Design review of an antibody Fv against a BrnT family toxin

The site on this bacterial BrnT family toxin posed a mixed chemical problem. Its strands presented aromatic and aliphatic side chains, while acidic residues and exposed backbone lay close by. A binder had to cover the nonpolar surface without stripping water from polar groups and leaving them unpartnered.

Target sequence: MILFEWDKAKAETNRRKHGITFEESTTVFDDAYAVFREDRVIDGELRWHVIGVASNMTVLLVAHTLRDPSVGPDEVIRIISARVATRKEKILYDENRTKDLG

Starting Fv: VH: QVQLQQSGPRLVRPSQTLSLTCAISGDSVDSIGSLWSWIRQSPSRGLEWLGRTFYSFGWRNDYAVSVKSRITVNPDTSRNQFTLQLNSVTPEDTALYYCARVKKSLYSSNNFYLDYWGQGTLVTVSS VL: QSALTQPASVSGSPGQSITISCTGTSSDVGDDLVVNWYQQHPDKAPKVLLFENYRMISGVSSRFSGSKSGNTASLTISGLQAEDQADYHCSSVTTRRTMVFGGGTKLTVL

Co-folded model of the target and the binder:
Amino acid sequence: MILFEWDKAKAETNRRKHGITFEESTTVFDDAYAVFREDRVIDGELRWHVIGVASNMTVLLVAHTLRDPSVGPDEVIRIISARVATRKEKILYDENRTKDLG
Amino acid sequence: QVQLQQSGPRLVRPSQTLSLTCAISGDSVDSIGSLWSWIRQSPSRGLEWLGRTFYSFGWRNDYAVSVKSRITVNPDTSRNQFTLQLNSVTPEDTALYYCARVKKSLYSSNNFYLDYWGQGTLVTVSS
Amino acid sequence: QSALTQPASVSGSPGQSITISCTGTSSDVGDDLVVNWYQQHPDKAPKVLLFENYRMISGVSSRFSGSKSGNTASLTISGLQAEDQADYHCSSVTTRRTMVFGGGTKLTVL
Repeated sequence: MILFEWDKAKAETNRRKHGITFEESTTVFDDAYAVFREDRVIDGELRWHVIGVASNMTVLLVAHTLRDPSVGPDEVIRIISARVATRKEKILYDENRTKDLG
Repeated sequence: QVQLQQSGPRLVRPSQTLSLTCAISGDSVDSIGSLWSWIRQSPSRGLEWLGRTFYSFGWRNDYAVSVKSRITVNPDTSRNQFTLQLNSVTPEDTALYYCARVKKSLYSSNNFYLDYWGQGTLVTVSS
Repeated sequence: QSALTQPASVSGSPGQSITISCTGTSSDVGDDLVVNWYQQHPDKAPKVLLFENYRMISGVSSRFSGSKSGNTASLTISGLQAEDQADYHCSSVTTRRTMVFGGGTKLTVL
């Protein structure tokens, strides 16, 4: 099971700054064409980016971390920030989605 | 919990269409985040991925190059199953056929793994 | 001919550790090899053991571990048991998003 968590204060700041709720951003993780990339280590924690389509059909970039799977049986995703993807990020997503399989 | 039950004929004549069905319990064929694949296994080629169907903003299909001109994988939401059709078969299509559920890795853009498999159906293509 | 190469067979005695390799080309399976590992007992469907080189599937014994160096991934089985006798397959996704399997490795427990 995939579980989501976040800091409420960060979620409110993100909503004001980017117009994206963290609740909306979780739907990107259901996108089979989502592009996942390691970003960088911040305070000893590996930050990830996902570029994918949310349920409202907007392409988002979602910064997140993943809990160590040894802690429990569920995958836990901590949402850090969410924003509309840039033009370059949307192109990367579209290239991945339209990639010829085989 | 998730179970895949296969059915279909085991003998097919050359030039005909091979058709198999995979019935799903414990999940839905249109479940977001799950993909549904067919794989075959033979002594000469080992495991060979054939293709998949999945729902992501509409129904999508991906097929292996080796069979792309002959294969169709279709979902059936009313019966919670998906099918394989492989046209114009030859004896080289003789294999043990599996259906499987596919999950996308959260740790890379293009990694997929097969977490539940059907029981397998040995299909012989012979006159 | 597979984009992933495995030894045809490996053997070990109970209690020992064994390693099964899976080697890919950088052009077919990308610059950073990512594999999943499956176990297949005779007359059974394959069962996933590990994904993303080393990540464990729930319920799989910690005796199974994975690693990667360059374009070679390895499955290590420690404390070898008779029940480990099976075929082992690695798989990956190519840069064209096709799924490919290694030729398989037969593990014999002596």

Every structure and binding effect described here was computed, and none was measured. Binder residues carry H: for the heavy chain or L: for the light chain, and target residues have no prefix. Numbering runs sequentially along each chain and follows no antibody scheme. Each step made one swap in the incumbent, the best design up to that point, and was judged against it.

Step 1. H:Y107L, in CDR-H3, ranked worse than the starting design. The tyrosine had rested against W48 and L66 and hydrogen-bonded to E75, whereas the leucine variant could not be placed reliably. Leucine has neither a flat ring nor a polar group, so losing either may have mattered. The tyrosine stayed.

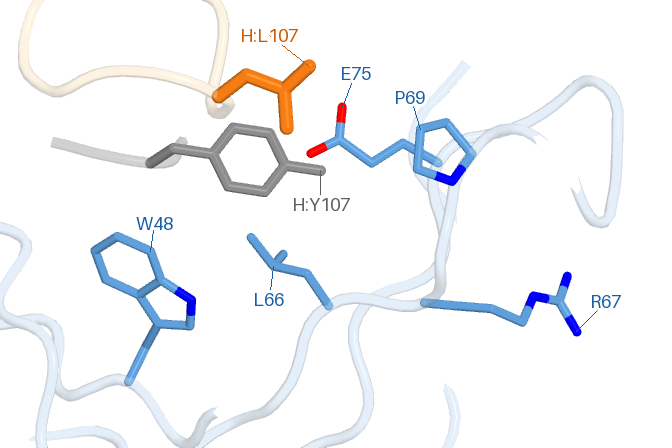
H:Y107L near W48, L66 and E75, with the old side chain in gray, the new one in orange and target residues in blue. The close-ups each come from a single predicted structure, whose polar contacts are dashed; the text counts only contacts that most of the models share.

Step 2. H:F57L, in CDR-H2, was predicted to be harmful and was dropped. Phenylalanine had covered V53 and M57, a nonpolar patch on the target's strands. No dependable pose emerged for the variant, so it is only an inference that the smaller, branched leucine covered this patch less well.

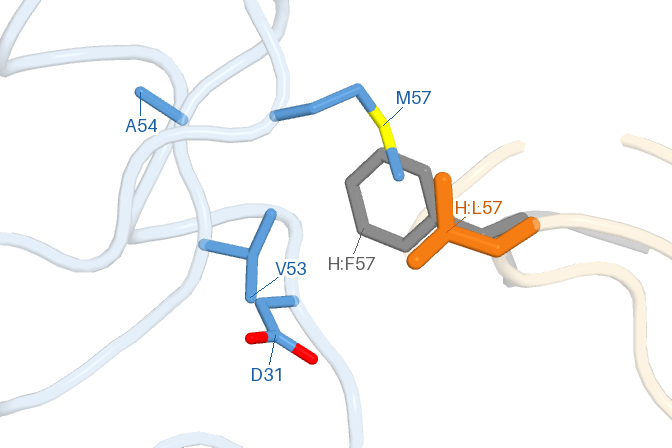
H:F57L, with the variant laid onto the earlier design's pose beside V53, A54 and M57.

Step 3. L:T98L, in CDR-L3, scored below the incumbent. Threonine had lain against L101, near the end of the target chain. Leucine might seem a natural partner for another leucine, but the variant's placement was uncertain and the contacts did not explain the loss. Threonine was retained.

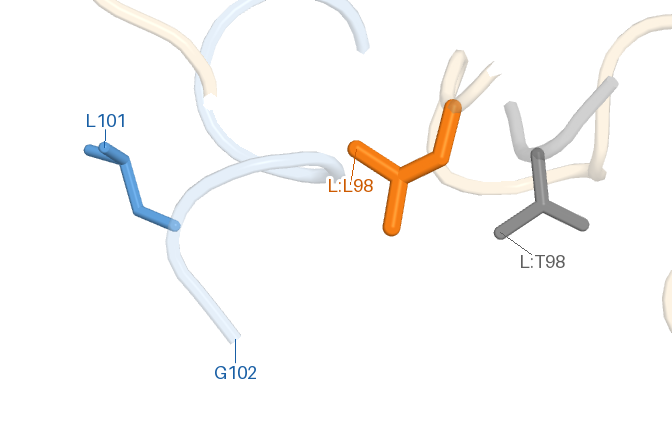
L:T98L with target residues L101 and G102.

Step 4. H:Y107W increased predicted affinity. Tryptophan preserved this CDR-H3 position's packing against W48 and L66 and its hydrogen bond to E75, and it also reached R67. An indole offers a broader face than a phenol while still carrying a donor. Taken with the leucine result, this suggested a preference for a large aromatic side chain with a polar edge. The variant became the incumbent.

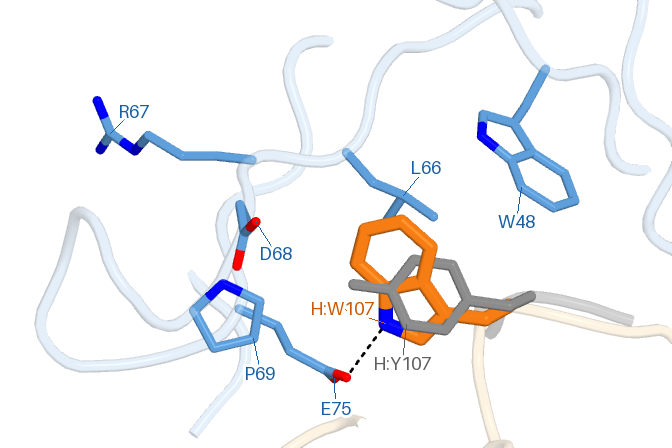
H:Y107W among W48, L66, R67 and E75.

Step 5. H:L106M, in CDR-H3, ranked far worse and was discarded. Leucine had nestled among I2, F36, L66, E75 and I77, a largely hydrophobic cluster of strand residues. The methionine variant gave no trustworthy pose. Since both side chains are nonpolar and similar in size, the branched shape and lower flexibility of leucine probably mattered.

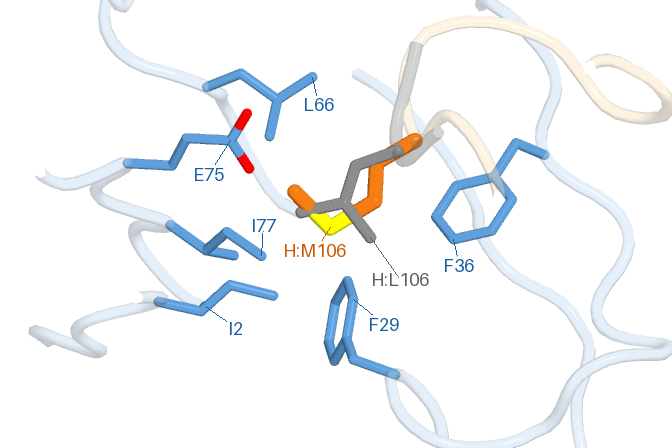
H:L106M surrounded by I2, F36, L66, E75 and I77.

Step 6. H:S109Y, also in CDR-H3, was predicted to be very harmful. Serine had hydrogen-bonded to the backbone of F36, an interaction that requires a close approach to the strand. A tyrosine ring may have been too bulky for that spacing, although the variant could not be positioned well enough to tell. Serine remained.

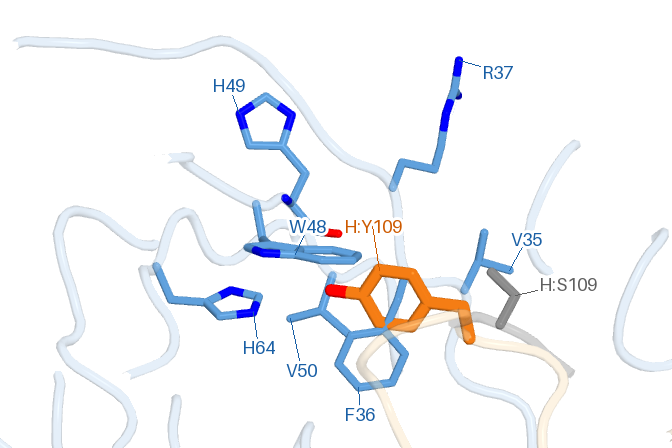
H:S109Y, with the variant overlaid on the earlier design's pose near V35, F36 and R37.

Step 7. H:I32S, in CDR-H1, scored far above the incumbent and was carried forward. Isoleucine had pressed against D30, whereas serine only grazed it, so added contact did not account for the gain. More likely, a hydrophobic group had been shielding the carboxylate from water, and the small polar replacement relieved that cost or eased crowding in the loop.

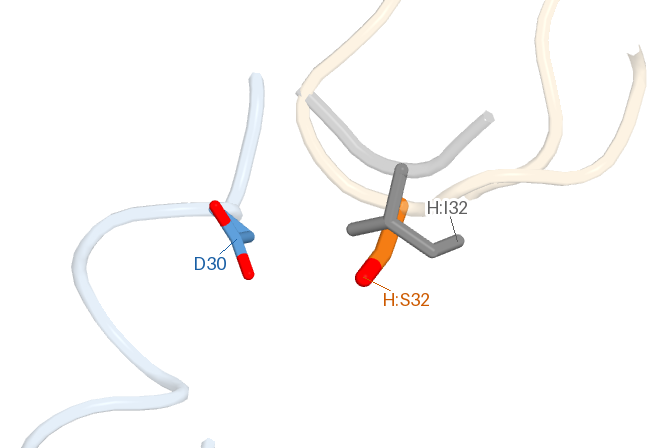
H:I32S beside target residue D30.

Step 8. H:G33L, the next position in CDR-H1, sharply decreased predicted affinity. Glycine had formed a backbone-to-backbone hydrogen bond with D30. Leucine lost that bond and merely brushed I2, F29 and D30, and new contacts from H:D62 and L:R97 to L101 did not compensate. The close backbone approach probably depended on glycine's size or conformational freedom, and glycine was kept.

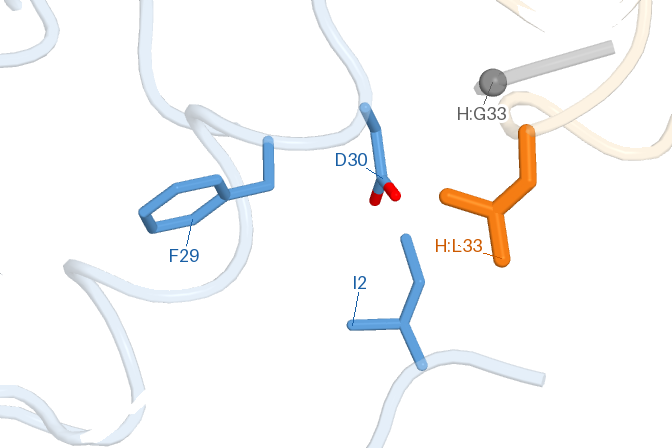
H:G33L with I2, F29 and D30.

Step 9. L:F51Y, in the light-chain framework, ranked about level with the incumbent. Phenylalanine had made only glancing contact with E75, and the added hydroxyl formed a hydrogen bond to it. That bond may simply have replaced comparable ones with water. The swap was predicted to be harmless but was not adopted.

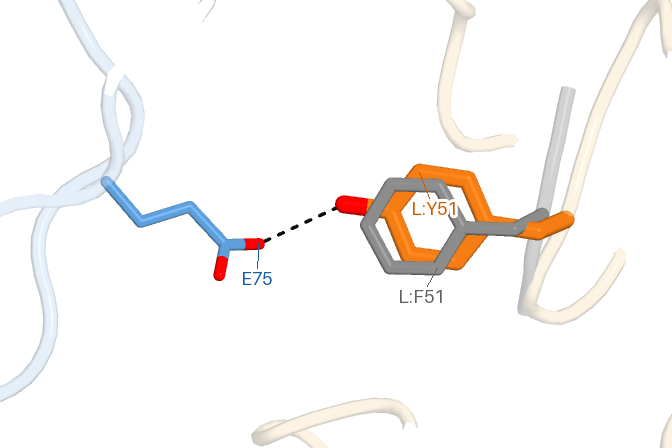
L:F51Y next to target residue E75.

Step 10. L:F51E ranked worse, leaving the incumbent unchanged. In place of a neutral ring at the fringe of E75, it set one carboxylate near another. Repulsion was a plausible contributor, as was the removal of the aromatic ring.

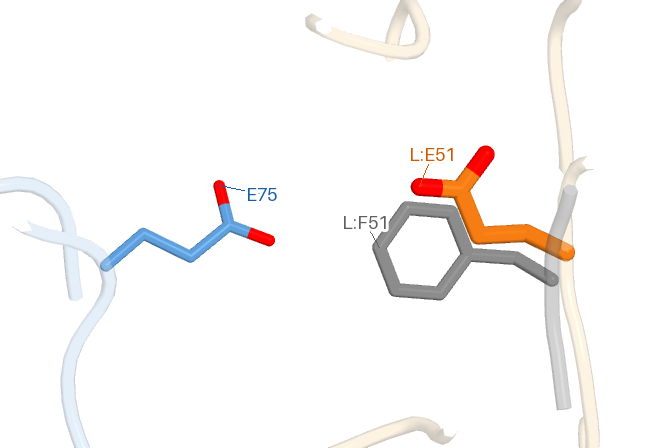
L:F51E shown with target residue E75.

Step 11. L:F51N scored far below the incumbent and was rejected. Asparagine had no consistent contact with the target, and H:L106 lost its packing against L66. Because this neutral residue fared worse than glutamate, charge alone could not explain the series. The ring shared by phenylalanine and tyrosine may have helped to hold CDR-H3 in position.

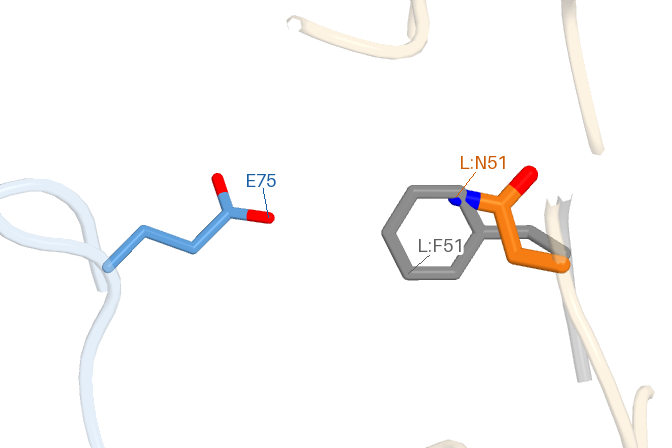
L:F51N and target residue E75.

Step 12. H:S108Y, in CDR-H3, brought a large decrease in predicted affinity. Serine had only skimmed F36, and the tyrosine variant yielded no reliable binding geometry. Sparse contact apparently did not mean spare room, since a ring here may have disturbed the loop between H:W107 and H:S109. The swap was set aside.

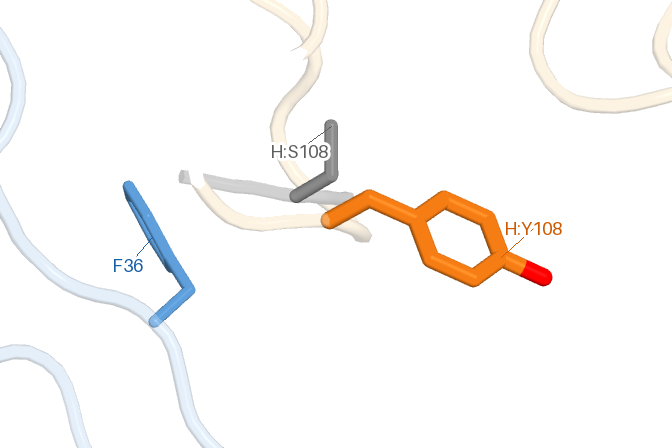
H:S108Y beside target residue F36.

Step 13. H:N110W, further along CDR-H3, ranked far worse and was not kept. Asparagine had been in marginal contact with K99. Tryptophan instead hydrogen-bonded to N96, and L:R97 gained packing against L101. These apparent gains did not explain the result, though accommodating a large ring among polar neighbours may have been costly.

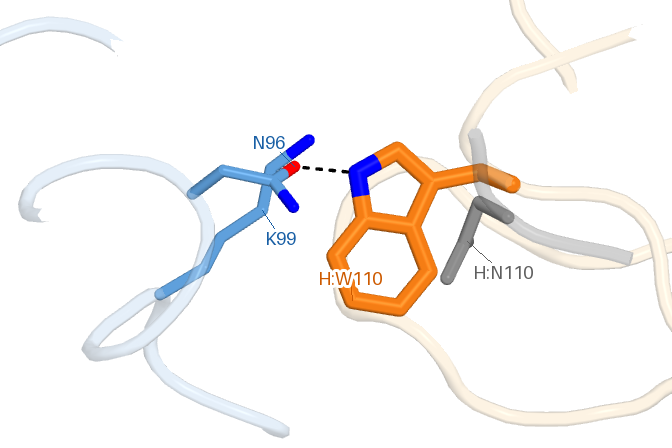
H:N110W near N96 and K99.

Step 14. H:S56H, in CDR-H2, was predicted to be helpful and joined the incumbent. Serine had lain against Y33, and histidine kept that contact while extending to D31 in the same target loop. An imidazole is both aromatic and polar, which plausibly suited a surface formed by a tyrosine and an aspartate.

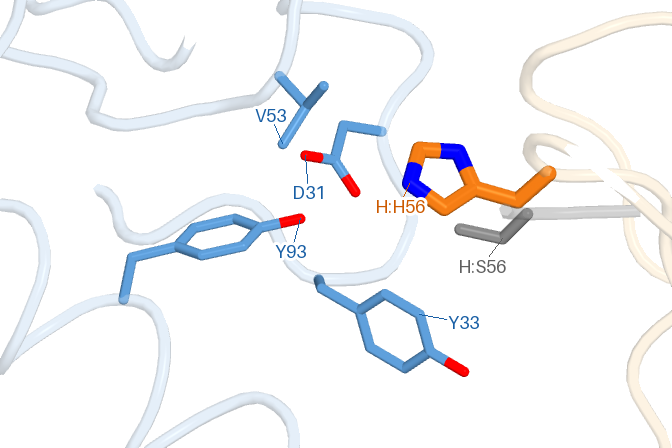
H:S56H with D31, Y33, V53 and Y93.

Step 15. H:S108W scored far below the incumbent. Where serine had scarcely met F36, tryptophan packed against F36, W48 and L66, and H:H56 gained contacts with D30 and V53. However, CDR-H1 lost the packing of H:S32 on D30, the backbone bond from H:G33 to D30, and the contact of H:L35 with A32. The bulky ring seemed to win local contact by shifting the wider interface. As with tyrosine, the swap was dropped.

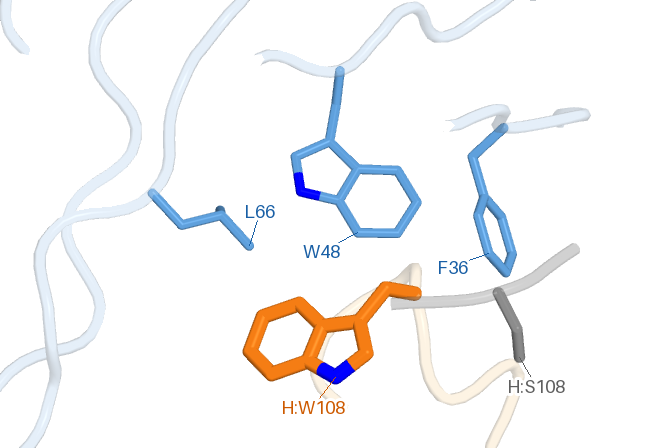
H:S108W against F36, W48 and L66.

Step 16. H:S109W was predicted to be strongly harmful, so serine stayed. Tryptophan still bonded to the F36 backbone, using its own backbone, and added packing against V35, R37 and L92. Elsewhere, H:L106 lost contact with E75, and L:R97 exchanged its contacts with A32 and K99 for hydrogen bonds to the target backbone at N96 and R97. Together with the tyrosine result, this suggested that a large ring here could not fit without displacing other parts of the binder.

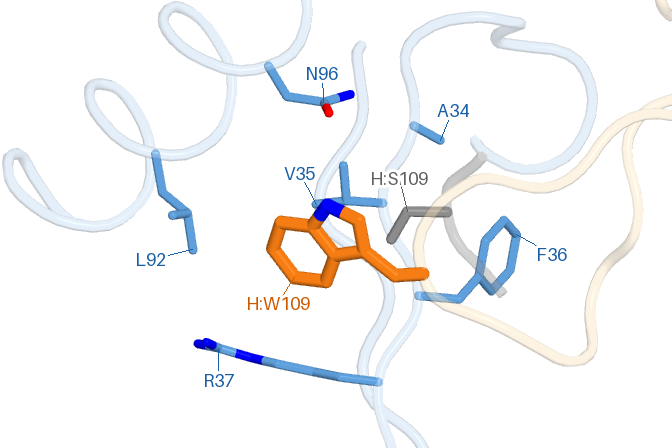
H:S109W among V35, F36, R37 and L92.

Step 17. H:N61S, in CDR-H2, left predicted affinity essentially unchanged. Neither side chain made lasting contact with the target, which probably explained the tolerance. H:W107 picked up a contact with D68 and L:R97 lost one with K99, with no evident net effect. The incumbent stood.

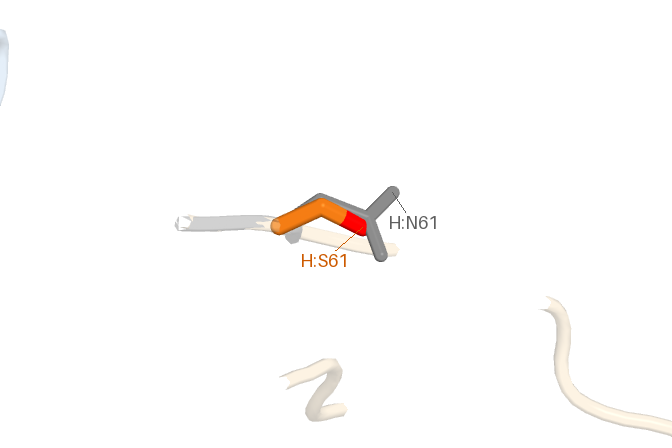
H:N61S, with no target residue close enough to be drawn.

The best design overall combined H:I32S, H:S56H and H:Y107W with an unchanged light chain, and it ranked far better than the start.

Final Fv: VH: QVQLQQSGPRLVRPSQTLSLTCAISGDSVDSSGSLWSWIRQSPSRGLEWLGRTFYHFGWRNDYAVSVKSRITVNPDTSRNQFTLQLNSVTPEDTALYYCARVKKSLWSSNNFYLDYWGQGTLVTVSS VL: QSALTQPASVSGSPGQSITISCTGTSSDVGDDLVVNWYQQHPDKAPKVLLFENYRMISGVSSRFSGSKSGNTASLTISGLQAEDQADYHCSSVTTRRTMVFGGGTKLTVL

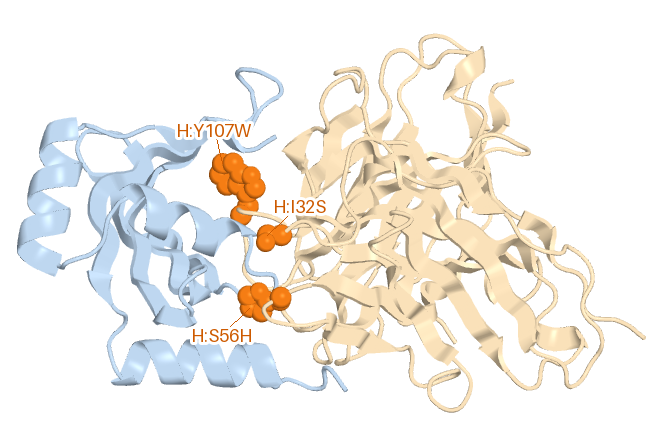
The whole final complex, with the target in pale blue, the binder in pale orange and the side chains that differ from the start as orange spheres.

On the target's strands, the predictions favored hydrophobic side chains of particular shapes. H:L106 occupied the cluster of I2, F36, L66, E75 and I77, where methionine was a poor substitute. At H:107, tryptophan was preferred to tyrosine, and tyrosine to leucine, for covering W48 and L66. That packing persisted in the final model, although the hydrogen bond to E75 did not. Over V53 and M57, H:F57 was preferred to leucine.

Along the stretch from D30 to Y33, the predictions favored a small polar residue at H:32, which gave the largest single gain, along with glycine at H:33 for the backbone bond and a polar ring at H:56. H:L35, H:F54, H:K104 and L:R97 also engaged this region in the final model, but they were never varied, so their preferences remained untested.

Around those contacts, the predictions favored compact polar residues at H:108 to H:110, with H:S109 bonding to the F36 backbone and H:N110 to N96. They also favored an aromatic ring at L:51 and threonine over leucine at L:98. They argued against aliphatic bulk beside D30, an acid beside E75, and large rings at H:108 to H:110, which ranked far worse even when they made new contacts.